# Side-chain replacements in a nanobody against a DUF465 domain-containing protein

The target was a DUF465 domain-containing protein from Polyangiaceae.

Target sequence: MTKQVQLSQGAESGADRLSEVEALHRSLDARIQELARRVYLTPAEQIEVADLKKQKLKLKDEIHALRMGSS

Starting nanobody, numbered sequentially rather than by an antibody scheme: EVQLVESGGGLVQTGDSLRLSCAASGSSGTIIALAWFRQAPGKQRELVARVYIPPQTEYADFAKVRFTISRDTAKQTVYLQMSSLRPEDTAVYYCAVFVNLRRYWGQGTQVTVSS

The predicted pose of the binder on its target:
């Protein structure tokens, strides 16, 4: 047990949530950078980039909040 | 609001394969991750697999060899291909998506593996 005491699930412990949000932030950043390297973005891709940047800011704030709450 | 519809569950025998599907709709933002979780009777809900945008996959140890997560971005659909099923895989399987700091859950689909 393992691993069992924290059975990696439940209502998502604070550590699991932080890890999840950090992974999401890295993923969004990678997608935004991929699109930023293109010479041309379709209108749909322009909308996507704007939305991803907005979500990235929210994730950054959530990471900060989770770190403050856990410390 | 995001709505999730799981399908593909059912009763199968040990060794069988099964493919779960989950269609997402109603999202006002880009879905940035999709996942499958499962919950067996008397146990806590646990991650089975997750796929991110851009696609990177994450699997629980029990799923690494036998299960494959994939997605169809055009249809906003995520799949879980389950192979070599065992009785311990019996659970309700839940689809989940992440968008705008929210995790949305489907109603779940029952998978039962008889020996």
């Amino acid at each position: 047990m393992t691993k069992q005491v924290q059975l990696s699930q439940g209502a998502e412990s604070g550590a699991d949530r932080l890890s999840e949000v950090e992974a999401l932030h890295r993923s969004l950043d990678a997608r935004i950078q991929e699109l930023a390297r293109r010479v041309y973005l379709t209108p749909a891709e322009q909308i996507e980039v704007a939305d991803l940047k907005k979500q990235k800011l929210k994730l950054k704030d959530e990471i900060h909040a989770l770190r403050m709450g856990s410390s | 609001e995001v709505q999730l519809v799981e399908s593909g569950g059912g009763l199968v025998q040990t060794g069988d394969s099964l493919r779960l599907s989950c269609a997402a709709s109603g999202s006002s933002g880009t879905i940035i991750a999709l996942a499958w979780f499962r919950q067996a009777p008397g146990k806590q809900r646990e991650l089975v697999a997750r796929v991110y945008i851009p696609p990177q996959t994450e699997y629980a140890d029990f799923a690494k060899v036998r299960f494959t997560i994939s997605r169809d971005t055009a249809k906003q659909t995520v799949y879980l291909q389950m192979s070599s099923l065992r009785p311990e895989d019996t659970a309700v399987y839940y689809c989940a998506v992440f968008v705008n700091l929210r995790r949305y859950w489907g109603q779940g689909t029952q998978v039962t593996v008889s020996s």

All structures and binding outcomes described here were computed, and none was measured in an assay.

## Step 1: Leu101 to Val

The binder's Leu101, in CDR3, lay against Lys58, Leu59 and Glu62 on a helix of the target. With its replacement by valine, predicted affinity for the target improved, and the variant became the incumbent, the design against which the next step was judged.

Val101 kept the same partners, so the contacts alone did not explain the gain. A shorter, less flexible hydrocarbon may have fitted more easily beside the target's Leu59 and the aliphatic stems of its charged neighbours.

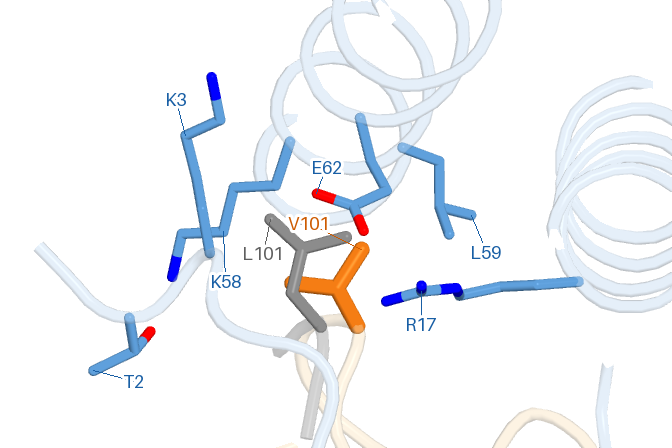
Leu101 to Val, with the old side chain in gray, the new one in orange and target residues, including Lys58, Leu59 and Glu62, in blue. In every panel, a dashed line is a polar contact in that particular model; the description keeps to bonds found in a majority of the models.

## Step 2: Phe98 to Asn

Phe98, also in the binder's CDR3, rested on the target's Glu20 and Leu24. Asparagine at this position yielded a far looser predicted binder, and the incumbent stood.

The variant could not be placed reliably on the target, so no new contacts could be assigned. A small polar amide was probably a poor substitute for a broad ring covering an exposed leucine.

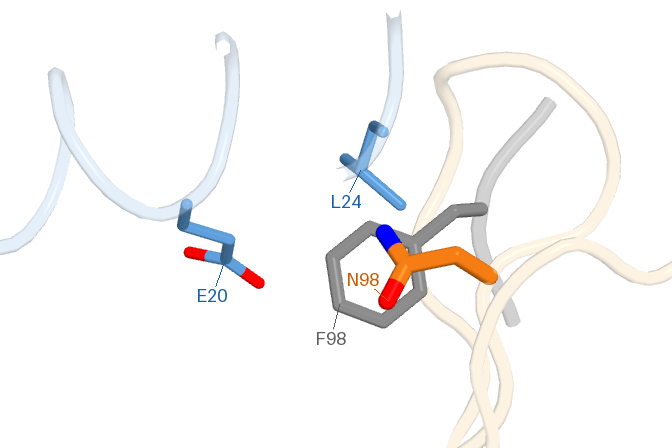
Phe98 to Asn, shown with the target's Glu20 and Leu24.

## Step 3: Tyr104 to His

The binder's Tyr104, in CDR3, had no consistent contact with the target. Carrying histidine there, the binder was about unchanged in predicted binding, and the replacement was not adopted.

His104 likewise found no lasting partner. The binder's Arg103 came close to the like-charged Arg17 of the target, without an evident net penalty. Position 104 seemed to contribute little to recognition.

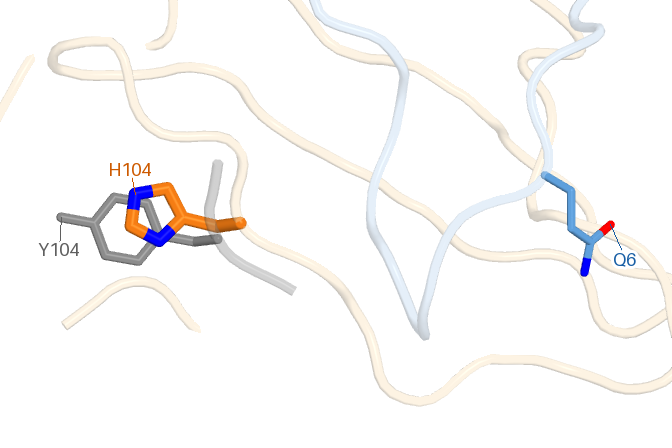
Tyr104 to His, shown with the target's Gln6.

## Step 4: Phe98 to Leu

The binder's Phe98, which covered the target's Glu20 and Leu24, was next replaced by leucine. In the presence of this replacement, modelled binding appeared greatly diminished, and phenylalanine stayed.

As with asparagine, the binding geometry became uncertain. Since leucine is itself nonpolar, hydrophobicity alone did not seem sufficient. The two results suggested that the site needed the size or flat shape of the aromatic ring.

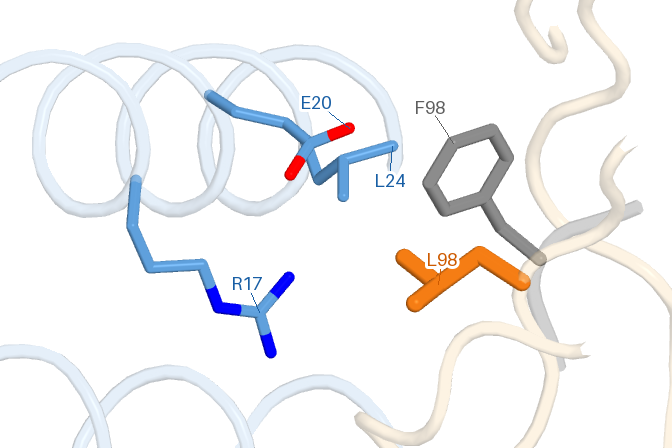
Phe98 to Leu, shown with the target's Arg17, Glu20 and Leu24.

## Step 5: Arg50 to Lys

Arg50, in the binder's CDR2, lay against the target's Glu20 and formed a salt bridge with it. On replacement by lysine, predicted affinity was roughly maintained, and the incumbent kept its arginine.

Lys50 preserved the salt bridge, though not the additional packing. A positive charge on a long side chain apparently mattered more than the particular group that carried it.

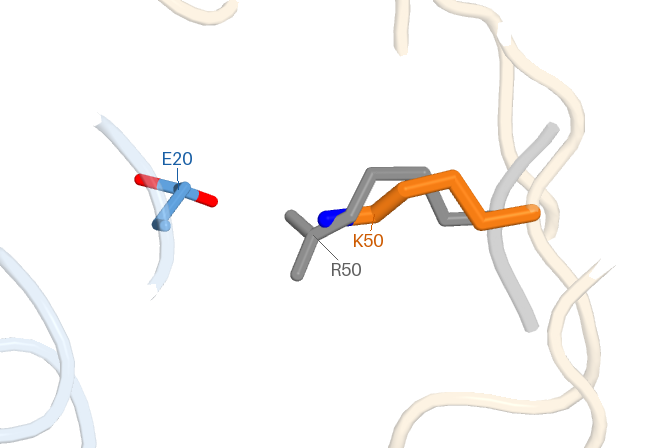
Arg50 to Lys, shown with the target's Glu20.

## Step 6: Thr30 to Val

The binder's Thr30, in CDR1, touched the target's Leu52 and hydrogen-bonded to its Asp51, with backbone hydrogen bonds also linking the position to Asp51 and Gln55. Valine, applied here, yielded a tighter predicted binder, which became the incumbent.

Val30 gave up the side-chain hydrogen bond but retained the backbone bonds, and it lay against both Asp51 and Leu52. Valine has nearly the shape of threonine, with a methyl in place of the hydroxyl. A hydroxyl must shed water to bind, so its bond may have been worth less than the added nonpolar contact.

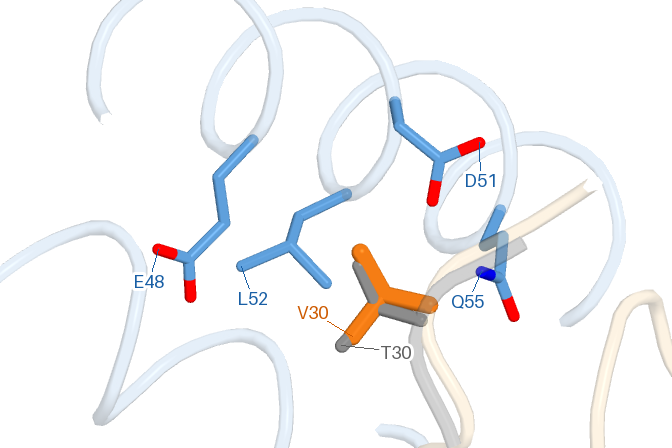
Thr30 to Val, shown with the target's Glu48, Asp51, Leu52 and Gln55.

## Step 7: Ser28 to Arg

Ser28, in the binder's CDR1, made no sustained contact with the target. Carrying arginine instead, the binder was essentially unchanged in computed binding, and serine was retained.

Despite its length and charge, Arg28 engaged nothing consistently. It probably remained in solvent, where an extra charge had little to offer.

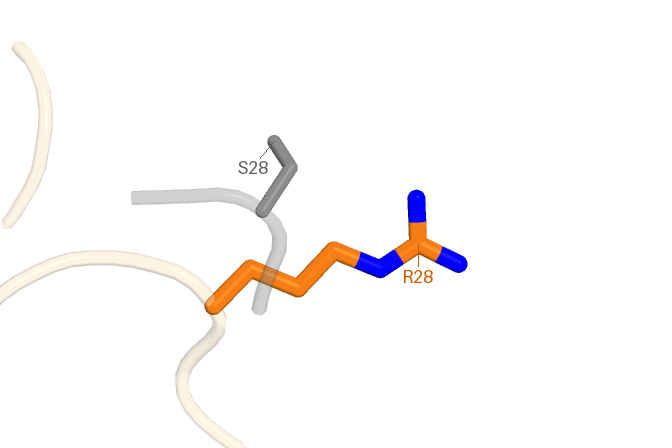
Ser28 to Arg, with no target residue near enough to be drawn.

## Step 8: Tyr52 to Trp

The binder's Tyr52, in CDR2, lay across Ala23, Leu24 and Ser27 of the target. With tryptophan in its place, predicted binding appeared sharply diminished, and the incumbent was kept.

No dependable arrangement of the complex emerged. The small alanine and serine side chains presumably let the tyrosine ring sit close to the helix, and the wider indole may not have fitted the same space.

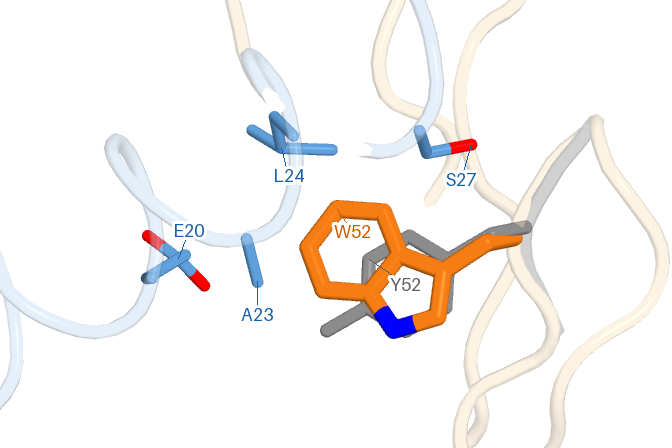
Tyr52 to Trp, with the variant laid onto the earlier design's pose beside the target's Glu20, Ala23, Leu24 and Ser27.

## Step 9: Val99 to His

Val99, in the binder's CDR3, only grazed the target's Gln55. When it was replaced by histidine, predicted affinity worsened, and the variant was set aside.

His99 had equally little contact with Gln55, but the surroundings changed. The binder's Asn100 lost its packing against Gln55 and gained packing against the target's Lys58, while the binder's Ile32 now met Gln55. The larger, more polar ring may have acted indirectly, by disturbing the seating of the loop.

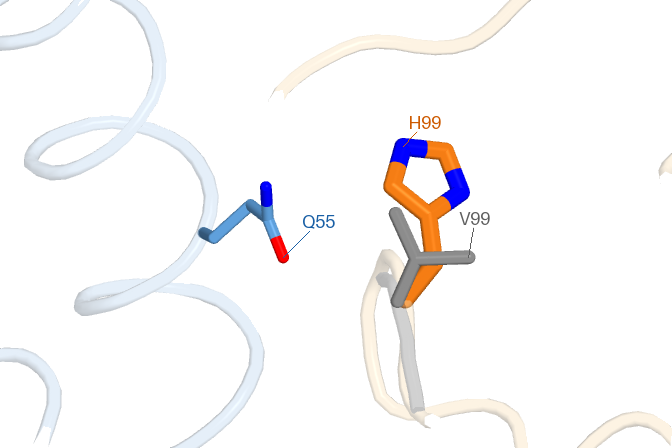
Val99 to His, shown with the target's Gln55.

## Step 10: Arg50 to Gly

The binder's Arg50, salt-bridged to the target's Glu20, was replaced by glycine. This yielded a looser predicted binder, and arginine remained.

Gly50 held no contact with the target. The binder also shifted, and its Tyr52 lost touch with the target's Ala23. Together with the tolerance of lysine, this suggested that the charge pair both supplied attraction and helped to position CDR2, although the flexibility of glycine may have contributed.

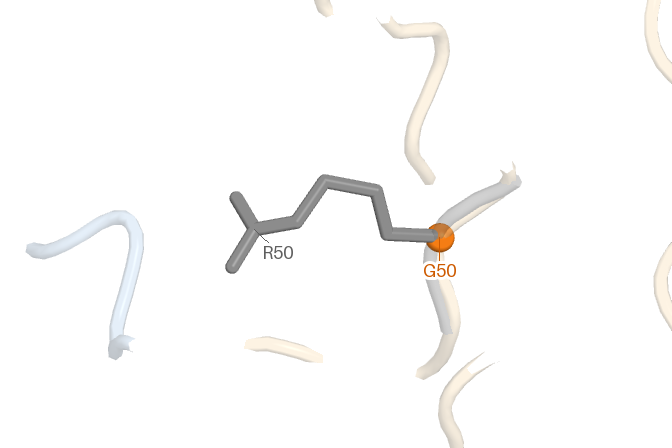
Arg50 to Gly, with the old binder laid onto the new pose and no target residue near enough to be drawn.

## Step 11: Val30 to Phe

The binder's Val30 sat against the target's Asp51 and Leu52, with backbone hydrogen bonds to Asp51 and Gln55. Carrying phenylalanine there, the binder was impaired in predicted binding relative to the incumbent, which was retained.

The backbone bonds survived, but Phe30 lay against the target's Glu48 and Asp51 and no longer against Leu52. The ring had thus exchanged a hydrophobic partner for an acidic one. With the threonine result, this pointed to a site suited to a compact nonpolar group.

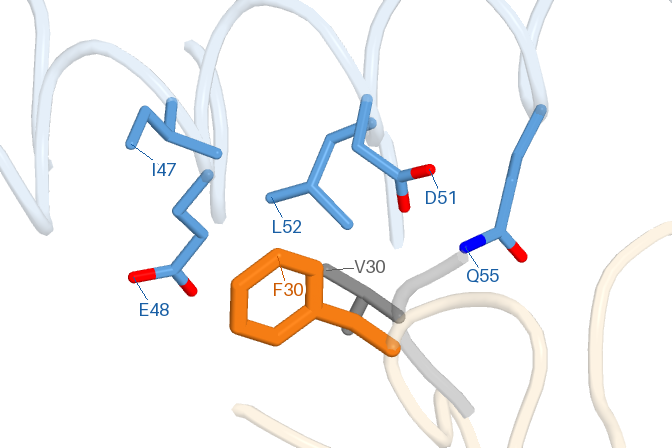
Val30 to Phe, shown with the target's Ile47, Glu48, Asp51, Leu52 and Gln55.

## Step 12: Tyr52 to Val

The binder's Tyr52, spanning the target's Ala23, Leu24 and Ser27, was replaced by valine. Modelled binding appeared diminished, and tyrosine was kept.

Val52 made only glancing contact with Leu24 and Ser27 and none with Ala23. Valine seemed too short to cover the patch, whereas tryptophan had probably been too bulky, which implied a fairly narrow preference in size.

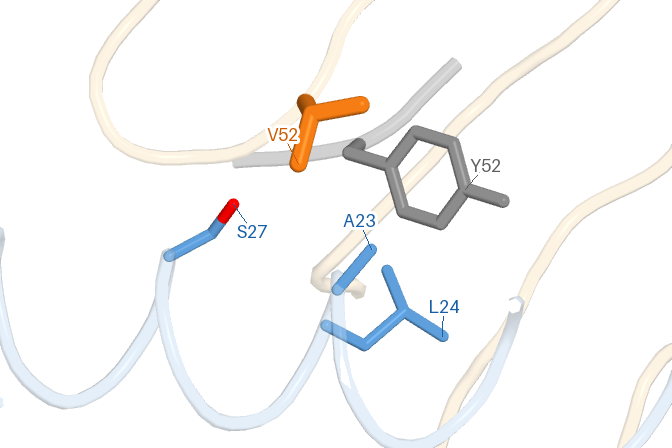
Tyr52 to Val, shown with the target's Ala23, Leu24 and Ser27.

## Step 13: Val101 to Thr

The binder's Val101 nestled against Lys58, Leu59 and Glu62 of the target. On replacement by threonine, predicted affinity worsened greatly, and valine stayed.

The model no longer settled on a trustworthy complex. Because the two side chains are so alike in shape, polarity was the likely cause: a hydroxyl would have been costly to bury beside Leu59. Both leucine and valine had been accommodated, suggesting that this site was nonpolar in character despite its charged rim.

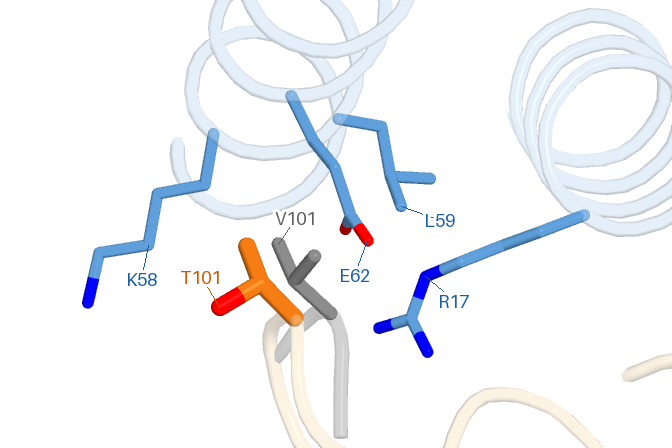
Val101 to Thr, shown with the target's Arg17, Lys58, Leu59 and Glu62.

## Step 14: Leu34 to Ser

Leu34, in the binder's CDR1, had no persistent contact with the target. Serine at this position yielded a tighter predicted binder, and the variant became the incumbent.

Ser34 did not engage the target either, although the binder's Asn100 gained packing against the target's Lys58. That contact had also appeared in the unfavorable His99 variant, so it was not a sufficient explanation. A smaller residue may have let the loops settle differently, but the cause remained uncertain.

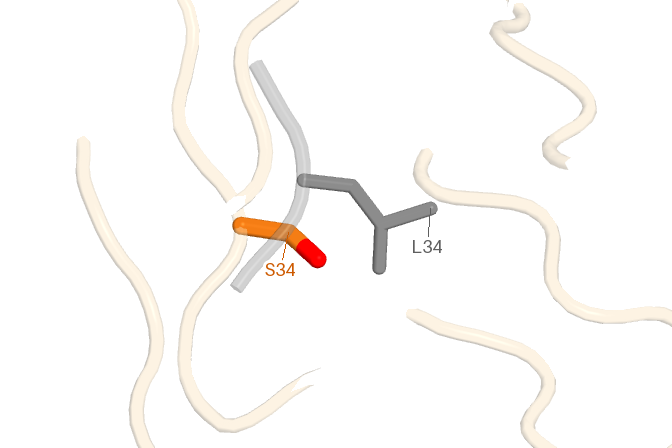
Leu34 to Ser, with no target residue near enough to be drawn.

## Step 15: Pro54 to Asn

The binder's Pro54, in CDR2, rested on the target's Ser27, Ala30 and Arg31. Carrying asparagine in its place, the binder was improved in predicted binding and took over as the incumbent.

Asn54 stayed against Ser27 and Ala30 but left Arg31. The adjacent binder residue, Ile53, lost a backbone hydrogen bond to Ser27 and gained contact with the target's Leu28 and Arg31. Removing the constraint of the proline ring plausibly allowed the isoleucine to seat more fully, so the benefit may have come through the neighbour.

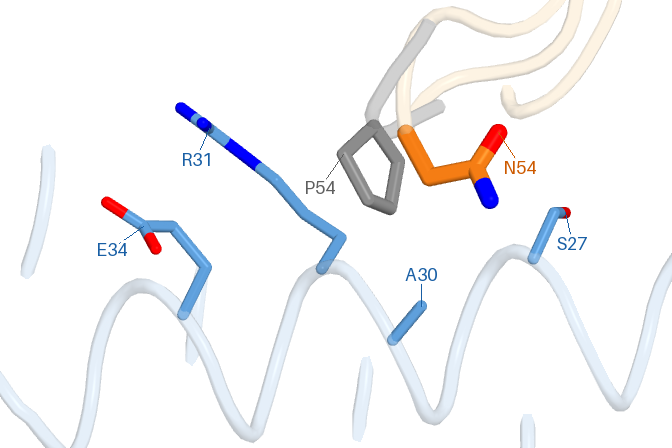
Pro54 to Asn, shown with the target's Ser27, Ala30, Arg31 and Glu34.

## Step 16: Ile53 to Val

The binder's Ile53, in CDR2, touched the target's Ser27, Leu28, Arg31 and Leu52. In the presence of valine, computed binding appeared largely unaffected, and isoleucine was retained.

Val53 kept the other partners but fell short of Leu52, while the binder's Asn54 picked up contact with Arg31. The loss and gain may have offset each other, or the extra reach of isoleucine may simply have mattered little.

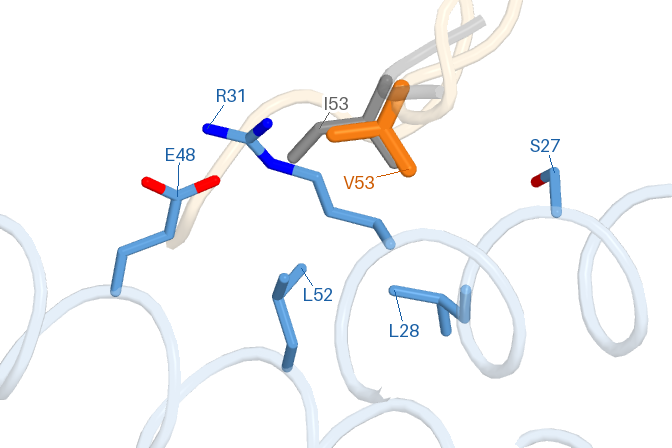
Ile53 to Val, shown with the target's Ser27, Leu28, Arg31, Glu48 and Leu52.

## The resulting design

The best design overall was the incumbent from step 15, combining Leu101 to Val, Thr30 to Val, Leu34 to Ser and Pro54 to Asn. It was predicted to bind far better than the starting nanobody, and its interface was modelled with confidence.

Final sequence: EVQLVESGGGLVQTGDSLRLSCAASGSSGVIIASAWFRQAPGKQRELVARVYINPQTEYADFAKVRFTISRDTAKQTVYLQMSSLRPEDTAVYYCAVFVNVRRYWGQGTQVTVSS

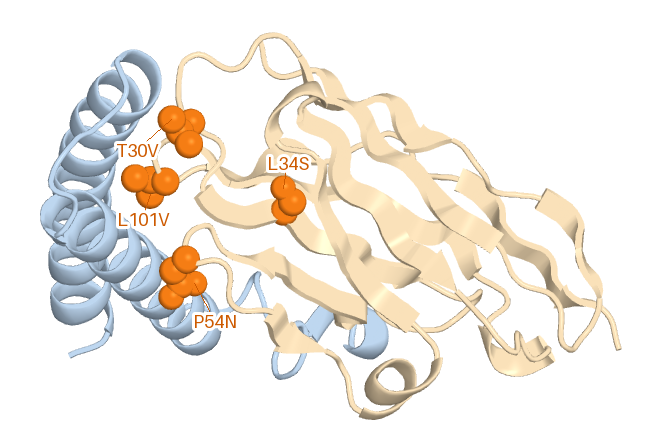
The whole final complex, with the target in pale blue, the binder in pale orange and the side chains that differ from the start as orange spheres.

## What the predictions favored against this target

Along the target's helical stretch from Glu20 to Arg31, the predictions favored closely fitted rings and a complementary charge. The binder's Phe98 and Tyr52 both covered the target's Leu24, and neither tolerated the alternatives tried. Binder position 50 called for arginine or lysine opposite the target's Glu20. Isoleucine or valine served at binder position 53, and asparagine was preferred to proline at 54.

Along the target's stretch from Glu48 to Glu62, the predictions favored compact nonpolar side chains: valine at binder position 30, beside the target's Leu52, and at 101, beside its Leu59. Backbone hydrogen bonds from position 30 to the target's Asp51 and Gln55 persisted with every residue tried. The binder's Ile32, against the target's Leu24 and Leu28, its Asn100, hydrogen-bonded to Gln55 and Lys58, and its Arg103, paired with Glu20, also belonged to the final interface but were never varied.

The changes to avoid, by these predictions, were removing the binder's ring at 98, enlarging or shrinking the one at 52, stripping the side chain from 50, adding bulk at 30 or 99, and introducing a hydroxyl at 101. Away from direct contact, the replacements at binder positions 28 and 104 made little difference, whereas serine was favored over leucine at 34 for reasons the contacts did not reveal.